# Mutating a minibinder against an FHA domain-containing protein

The target was an FHA domain-containing protein from Gammaproteobacteria.

Target sequence: MAEGSLCPILELRCQGKVLGRYSLEPFHSLSIGRDPGNPIVVNDPAISRHHAEIFTLSTQRRDVVIKDLGSTNGTRVRGQRIERQILEIGDVIQLGSHELVLVRS

Starting binder: HILTYAEPVALVNEYGAEVNRMLDSGVSGRRVARVMLRKVAGNANVRALFIGFLRNLLKARGDESPELRRAIEEILRQVEAFDRRARAAQ

Computed backbone of the complex, before any changes:
């Protein structure tokens, strides 16, 4: 099943509802936070103004990285607090009452 | 020759692996920059993607050691300086 995987998509969800979708272009980065200047804005009191960023190192499966930016409450993937993590398709990033999910485009 | 989006991305994937191999072998940032500039000098699209790779590499690996951070910063500095000069000359 190699079809349709041009750019990974990040899907922001709250209580199962999709609030937004964001394309991660090769060798680009998207920051995440409460600050309205972030490409991915998460309106959640548990989230720092400049909380984390997601970026690529290649277009292959191991090319999507999330990095915590010194957030107050931390960044969690599969229940574990991380500073830096390589993401796989289907991984869920916990962001207070929100989730950011890496999905296939 | 007109390159598609896939070709510049594929080249930068290859160049990125090359950079990491050289850095892991202890090659200085200055020497890595010299090697890589020869490869990216002729194609602005490849160069732009490679700069994006270097910025992301700094984020991913820059905290491993001060020496590695400085090496990646040096590569980025030299490639960005070349890019500015190349753009000014067009």
């Amino acid at each position: 099943m190699a079809e349709g995987s041009l750019c990974p998509i990040l899907e922001l969800r709250c209580q199962g509802k999709v609030l937004g979708r964001y394309s991660l272009e090769p060798f680009h980065s998207l920051s995440i936070g409460r600050d309205p200047g972030n490409p991915i804005v998460v309106n959640d009191p548990a989230i720092s103004r400049h909380h984390a960023e997601i970026f690529t190192l290649s277009t292959q499966r191991r090319d999507v990285v999330i990095k915590d930016l010194g957030s107050t409450n931390g960044t969690r993937v599969r229940g574990q607090r991380i500073e830096r993590q390589i993401l796989e398709i289907g991984d869920v990033i916990q962001l207070g009452s929100h989730e950011l999910v890496l999905v296939r485009s | 020759h007109i390159l598609t989006y896939a070709e510049p991305v594929a080249l930068v994937n290859e160049y990125g692996a090359e950079v990491n191999r050289m850095l892991d072998s202890g090659v200085s940032g200055r020497r890595v920059a010299r090697v890589m500039l020869r490869k990216v000098a002729g194609n602005a699209n490849v160069r732009a993607l490679f700069i994006g790779f270097l910025r992301n590499l700094l984020k991913a690996r820059g905290d491993e050691s001060p020496e590695l951070r400085r090496a990646i910063e040096e590569i980025l500095r030299q490639v960005e300086a070349f890019d500015r000069r190349a753009r000014a000359a067009q």

None of these binders was made or tested; all structures and binding effects are computed predictions.

## 1. K59Y

In the starting design, our first parent, the binder's K59 on helix 3 formed a salt bridge with the target's E53, hydrogen-bonded to S29 and rested against F55. Per the model, K59Y probably impaired recognition of the target severely. Tyrosine packed against the target's E53, F55 and L69, but the salt bridge and the S29 bond disappeared, as did the bridge from binder D63 to target R84. Aromatic packing was apparently a poor exchange for a positive charge beside a glutamate.

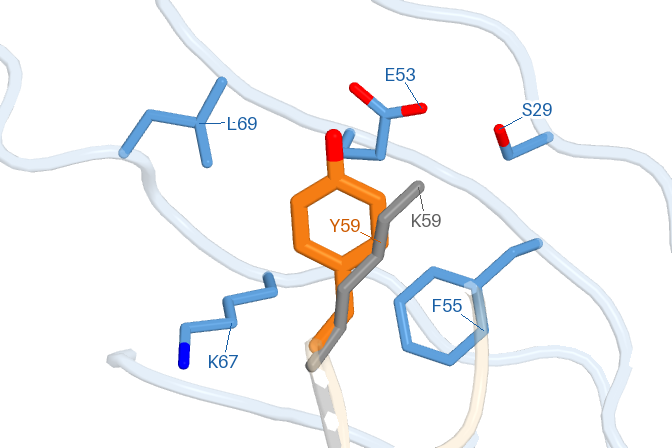
K59Y near target S29, E53 and F55, with the old side chain in gray, the new one in orange and target residues in blue. Throughout, dashed lines are the polar contacts of just the one model drawn; the text follows the consensus of the predictions, so the two can differ.

## 2. N13Q, F53V, A60P

The binder's N13, on helix 1, hydrogen-bonded to T59 in a target loop. On helix 3, F53 lay against target F27 and L57, and A60 against target F55 and L57. Given these mutations, binding was expected to fall far short of the parent's. No reliable complex emerged. Proline lacks the backbone NH that a helix needs, making it a suspect, though any of the changes could have contributed.

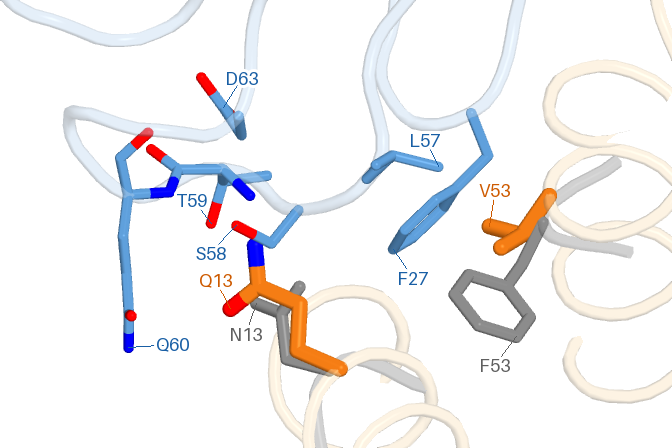
N13Q and F53V, overlaid on the parent's pose, near target F27, L57 and T59.

## 3. V9I, L57I, K59E

The binder's V9, on helix 1, touched target P26, its L57 grazed the target's own L57, and its K59 paired with target E53. The computed outcome was much weaker binding. The model could not place this mutant with confidence. Glutamate facing E53 would turn attraction into repulsion, a plausible cause that was not separated from the isoleucine mutations.

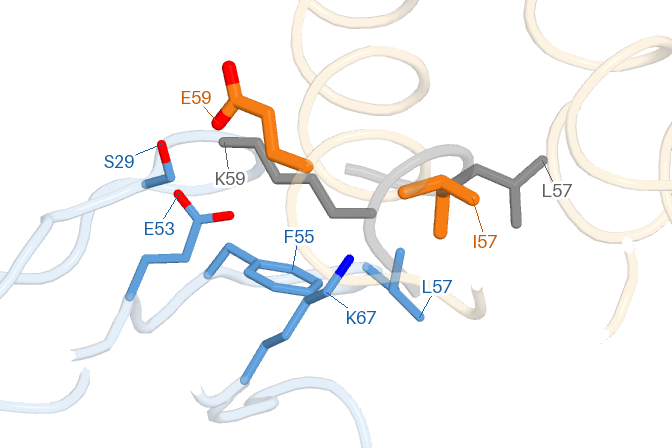
K59E and L57I, overlaid on the parent's pose, near target E53, F55 and L57.

## 4. L49S, N56V, A60W

Along binder helix 3, L49 packed against target F27, N56 hydrogen-bonded to the target backbone at F27, H28 and T56, and A60 sat against F55 and L57. Together, the mutations made predicted binding far weaker. Serine hardly reached F27, valine packed without hydrogen bonding, and tryptophan extended to target V65, R84 and I86. The added hydrophobic contact did not seem to repay what was lost.

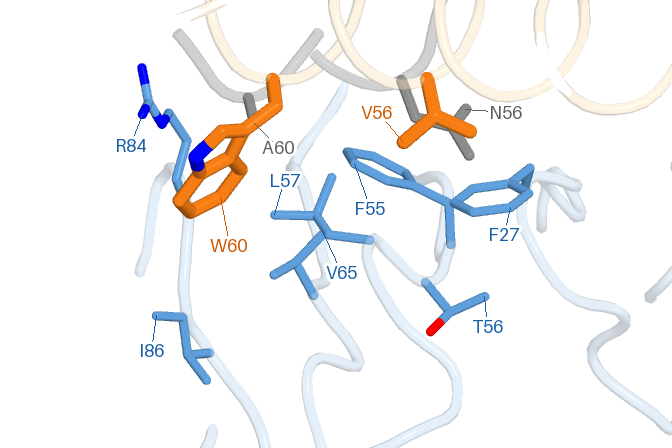
N56V and A60W among target F27, F55, T56, L57, V65, R84 and I86.

## 5. V12A, K59M, A60P

The binder's V12 touched target F27 from helix 1, while K59 and A60 both met target F55. The predicted verdict on binding was much worse. There was no trustworthy pose to inspect. This mutant trimmed a hydrophobic contact, removed a charge and put proline in a helix, and their individual costs could not be untangled.

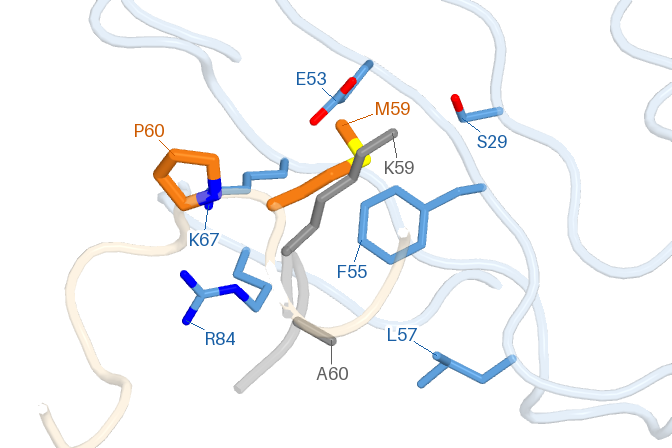
K59M and A60P, overlaid on the parent's pose, near target E53, F55 and L57.

## 6. F53M

The binder's F53 spanned target F27 and L57. According to the model, F53M probably impaired recognition. Methionine kept the F27 contact but lost L57, and the hydrogen bonds from binder N13 to target T59 and binder K59 to target S29 were disturbed. A rigid, flat ring may seat the helix better than a flexible chain does.

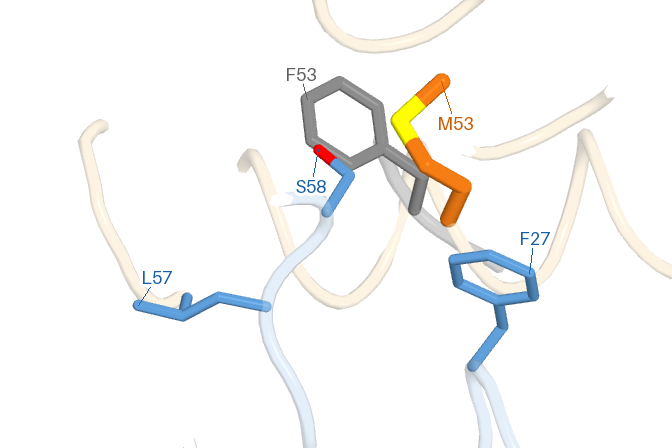
F53M beside target F27, L57 and S58.

## 7. L49R, L57F, K59E

In the parent, binder L49 covered target F27, binder L57 lay at the fringe of the interface, and binder K59 bridged to target E53. With these mutations, the binder was expected to trail the parent badly. Its placement was uncertain. Charge reversal opposite E53 was again a candidate explanation, but so were arginine on a hydrophobic patch and the added bulk at position 57.

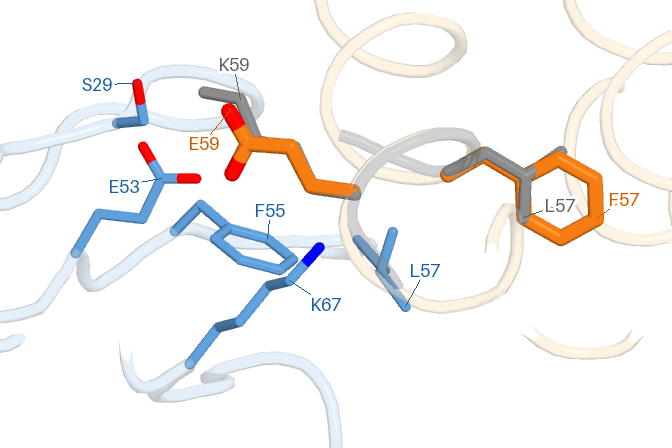
K59E and L57F, overlaid on the parent's pose, near target E53, F55 and L57.

## 8. N56V

The amide of binder N56 hydrogen-bonded to the backbone of target F27, H28 and T56. My reading of the prediction was that N56V greatly weakened binding. Valine packed against target F27, H28, F55 and L57, but its side chain can neither donate nor accept hydrogen bonds. Covering polar backbone groups without satisfying them is probably costly. This mutation alone could account for the result in mutant 4.

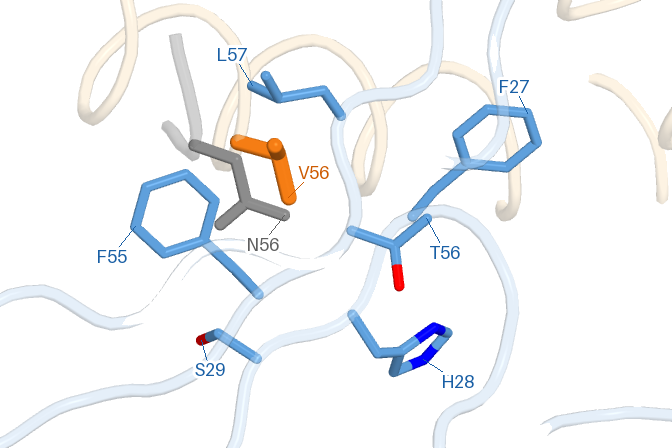
N56V beside target F27, H28, F55, T56 and L57.

## 9. N13D, N56L, A60F

The binder's N13 bonded to target T59, N56 to the target backbone, and A60 nestled against target F55 and L57. The combination made modelled binding much weaker. Aspartate kept the T59 bonds and phenylalanine reached target V65 and I86, while leucine offered only packing. By analogy with N56V, the missing amide was the likeliest culprit.

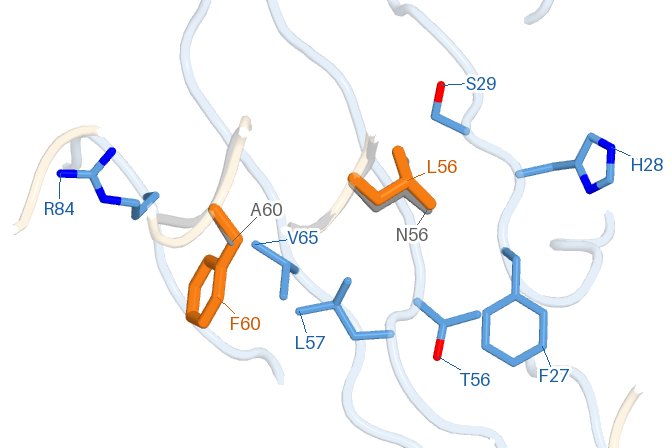
N56L and A60F near target F27, H28, T56, L57, V65 and R84.

## 10. V9A

The binder's V9 leaned on target P26. The computed verdict for V9A was roughly steady binding, and the parent was kept. Alanine only brushed target P26, F27 and T59, suggesting that valine's packing here contributed little.

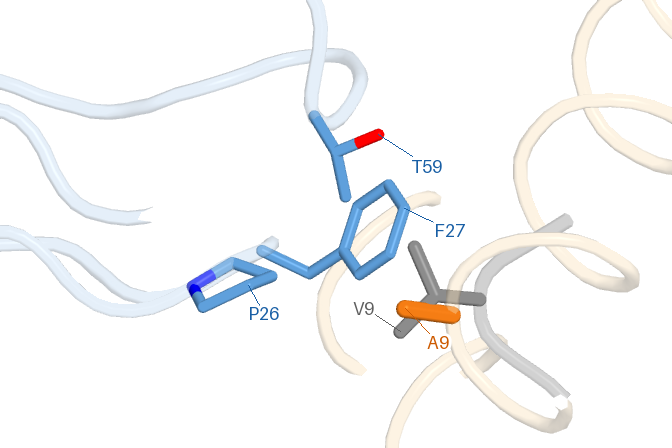
V9A near target P26, F27 and T59.

## 11. V9K, N13I, A60F

On binder helix 1, V9 met target P26 and N13 bonded to target T59; on helix 3, A60 met target F55 and L57. Per the model, these mutations probably damaged recognition heavily. Lysine still touched P26 and phenylalanine gained neighbors, but isoleucine lost the T59 hydrogen bonds and made only glancing contact. Either that loss or crowding at position 60 might have been responsible.

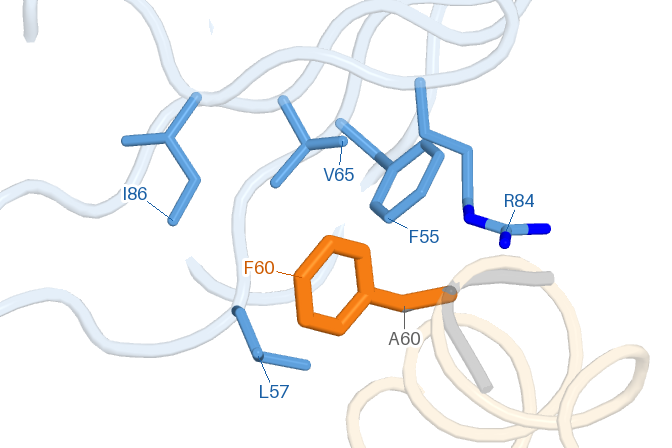
A60F among target F55, L57, V65, R84 and I86.

## 12. N56F

Besides bonding to the target backbone, binder N56 packed against target F55. Given N56F, binding was expected to fall well below the parent's. The model found no convincing arrangement of the two proteins. Like valine, phenylalanine lacks the amide's hydrogen bonds, and its ring may also have been too large for the site.

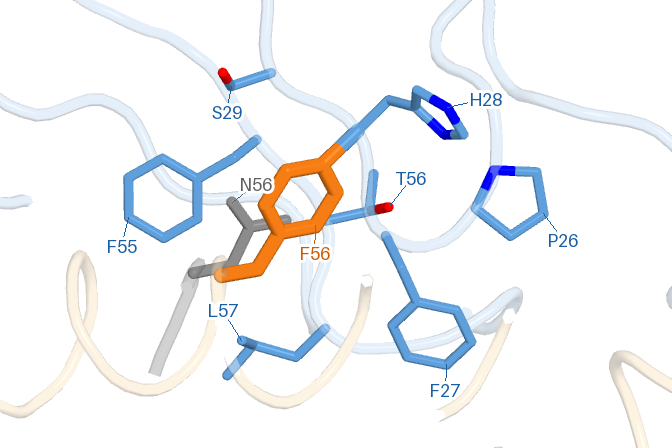
N56F, with target residues P26 to S29 and F55 to L57.

## 13. K59R

The binder's K59 engaged target S29, E53 and F55 through its side chain, and K67 and R84 through backbone hydrogen bonds. The prediction suggested that K59R left binding about unchanged, so lysine stayed. Arginine preserved all of these except the R84 bond. Set beside K59Y, this implied that a long, positively charged side chain mattered more than its exact identity.

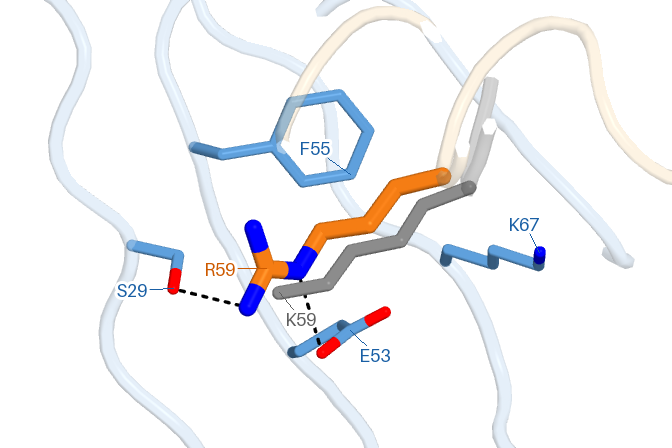
K59R beside target S29, E53, F55 and K67.

## 14. L49V

The binder's L49 packed against the ring of target F27. L49V made predicted binding weaker. Valine still touched F27, and the backbone bond from binder K59 to target R84 vanished, but K59R had shed that bond harmlessly. The contacts therefore explained little. Valine's shorter reach or lower helix propensity may have mattered.

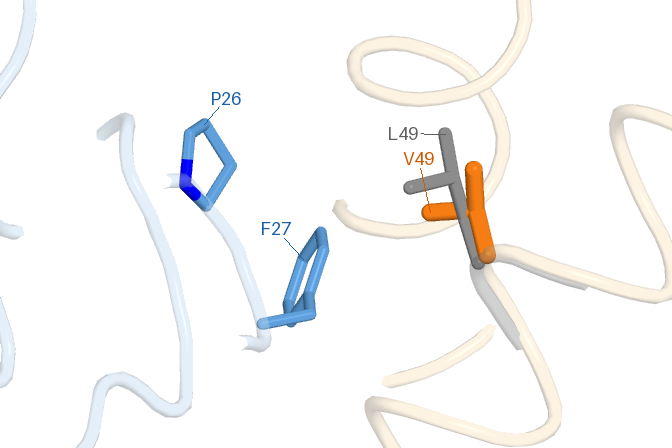
L49V near target P26 and F27.

## 15. N13D

The binder's N13 packed against target S58 and hydrogen-bonded to T59, including its backbone. The modelled verdict was improved binding, and this mutant became the parent. Aspartate retained those interactions, packed against target T59 and Q60, and added a bond to the Q60 backbone. A carboxylate is a good acceptor for backbone NH and hydroxyl groups, which probably suited this loop. The same mutation had been present in mutant 9, where its companions apparently masked the benefit.

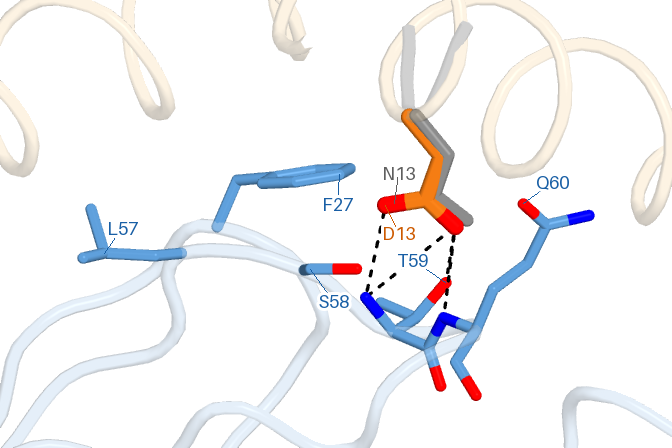
N13D beside target S58, T59 and Q60.

## 16. N56L

In the new parent, binder N56 still bonded to the backbone of target F27, H28 and T56. Per the model, N56L probably impaired recognition sharply. Leucine packed against target F27, H28 and F55 without those bonds, and binder D13 lost its bond to target Q60. Because leucine is close to asparagine in size, this pointed to hydrogen bonding as the missing ingredient.

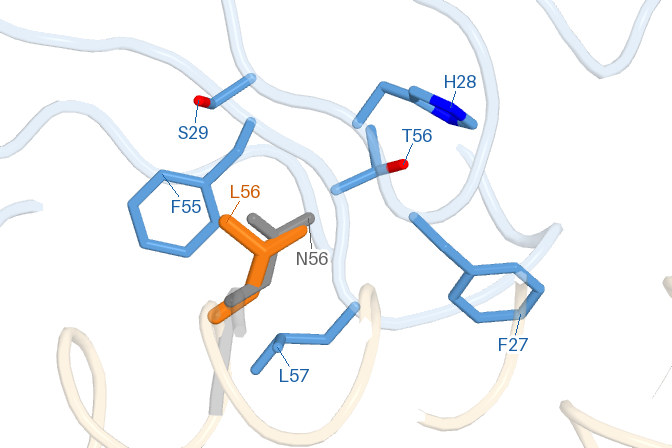
N56L beside target F27, H28, F55 and T56.

## 17. A6P, L49R, N56D

The binder's A6, on helix 1, had no consistent target contact, L49 lay on target F27, and N56 bonded to the target backbone. This mutant was expected to bind far less well than the parent. No dependable pose was obtained. Aspartate cannot donate hydrogen bonds to backbone carbonyls as asparagine can, but the proline and arginine prevented blaming it alone.

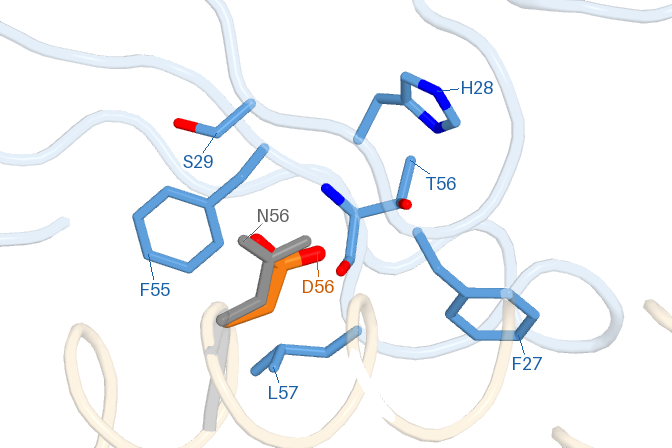
N56D, overlaid on the parent's pose, near target F27, H28 and T56.

## 18. P8Q, A48P, E64D

The binder's P8, on helix 1, and A48 and E64, on helix 3, had no persistent contact with the target. The calculations indicated that mutating them strengthened binding, and all three changes passed into the new parent. D64 formed a salt bridge with target R84, and binder V9 gained contact with target F27. Q8 and P48 made no lasting target contact, though they could have adjusted the helices. The bridge was an attractive explanation, but E64D was never examined alone.

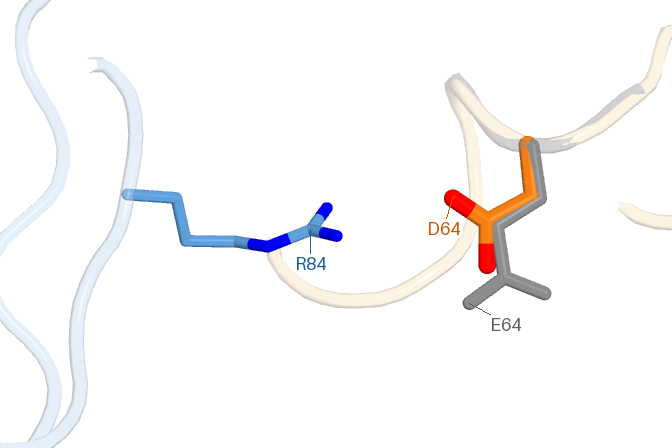
E64D beside target R84.

## 19. L49S

The binder's L49 still rested on target F27. L49S made computed binding weaker, and the parent was retained. The small, polar serine scarcely met the ring. Together with L49V, this suggested that the position benefits from a hydrophobic side chain with leucine's reach.

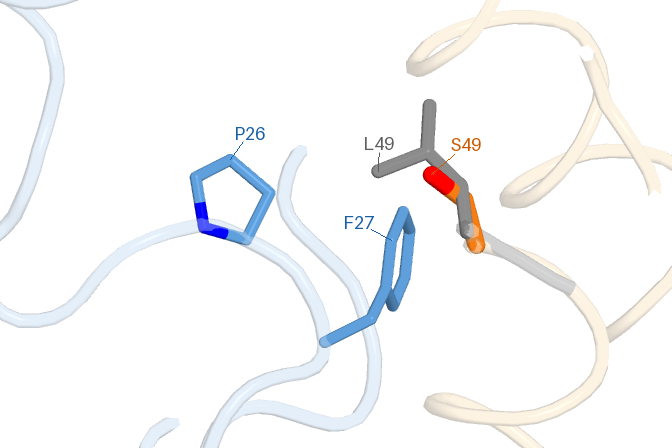
L49S near target P26 and F27.

## What this target wants from a binder

The best design was mutant 18, carrying P8Q, N13D, A48P and E64D. It had a confidently modelled interface and was predicted to bind far better than the starting design.

Final binder: HILTYAEQVALVDEYGAEVNRMLDSGVSGRRVARVMLRKVAGNANVRPLFIGFLRNLLKARGDDSPELRRAIEEILRQVEAFDRRARAAQ

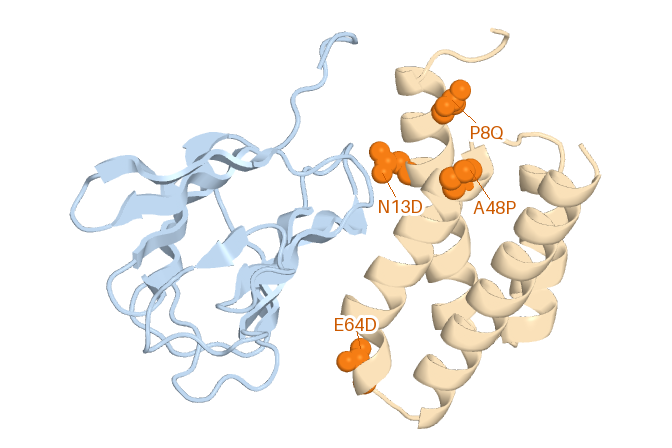
The final complex, with the target in pale blue, the binder in pale orange and side chains that differ from the start as orange spheres.

The predictions favor asparagine at binder position 56, bonding to the target backbone at F27, H28 and T56. They favor lysine or arginine at 59, facing target E53 and S29, and aspartate at 13, against the loop at target T59 and Q60. Target F27 appears to want hydrophobic cover, best supplied among the residues tried by binder L49 and F53, with V12 alongside. Binder D63 and D64 complemented target K67 and R84 in the final model, although neither was tested separately. Position 9 tolerated a smaller side chain.

The predictions argue against trading the polar interactions at binder positions 56 and 59 for hydrophobic bulk, and against shrinking L49. Glutamate at 59, and proline or large aromatics at 60, appeared only in combinations that fared poorly, so keeping the positive charge and the small alanine is the cautious choice.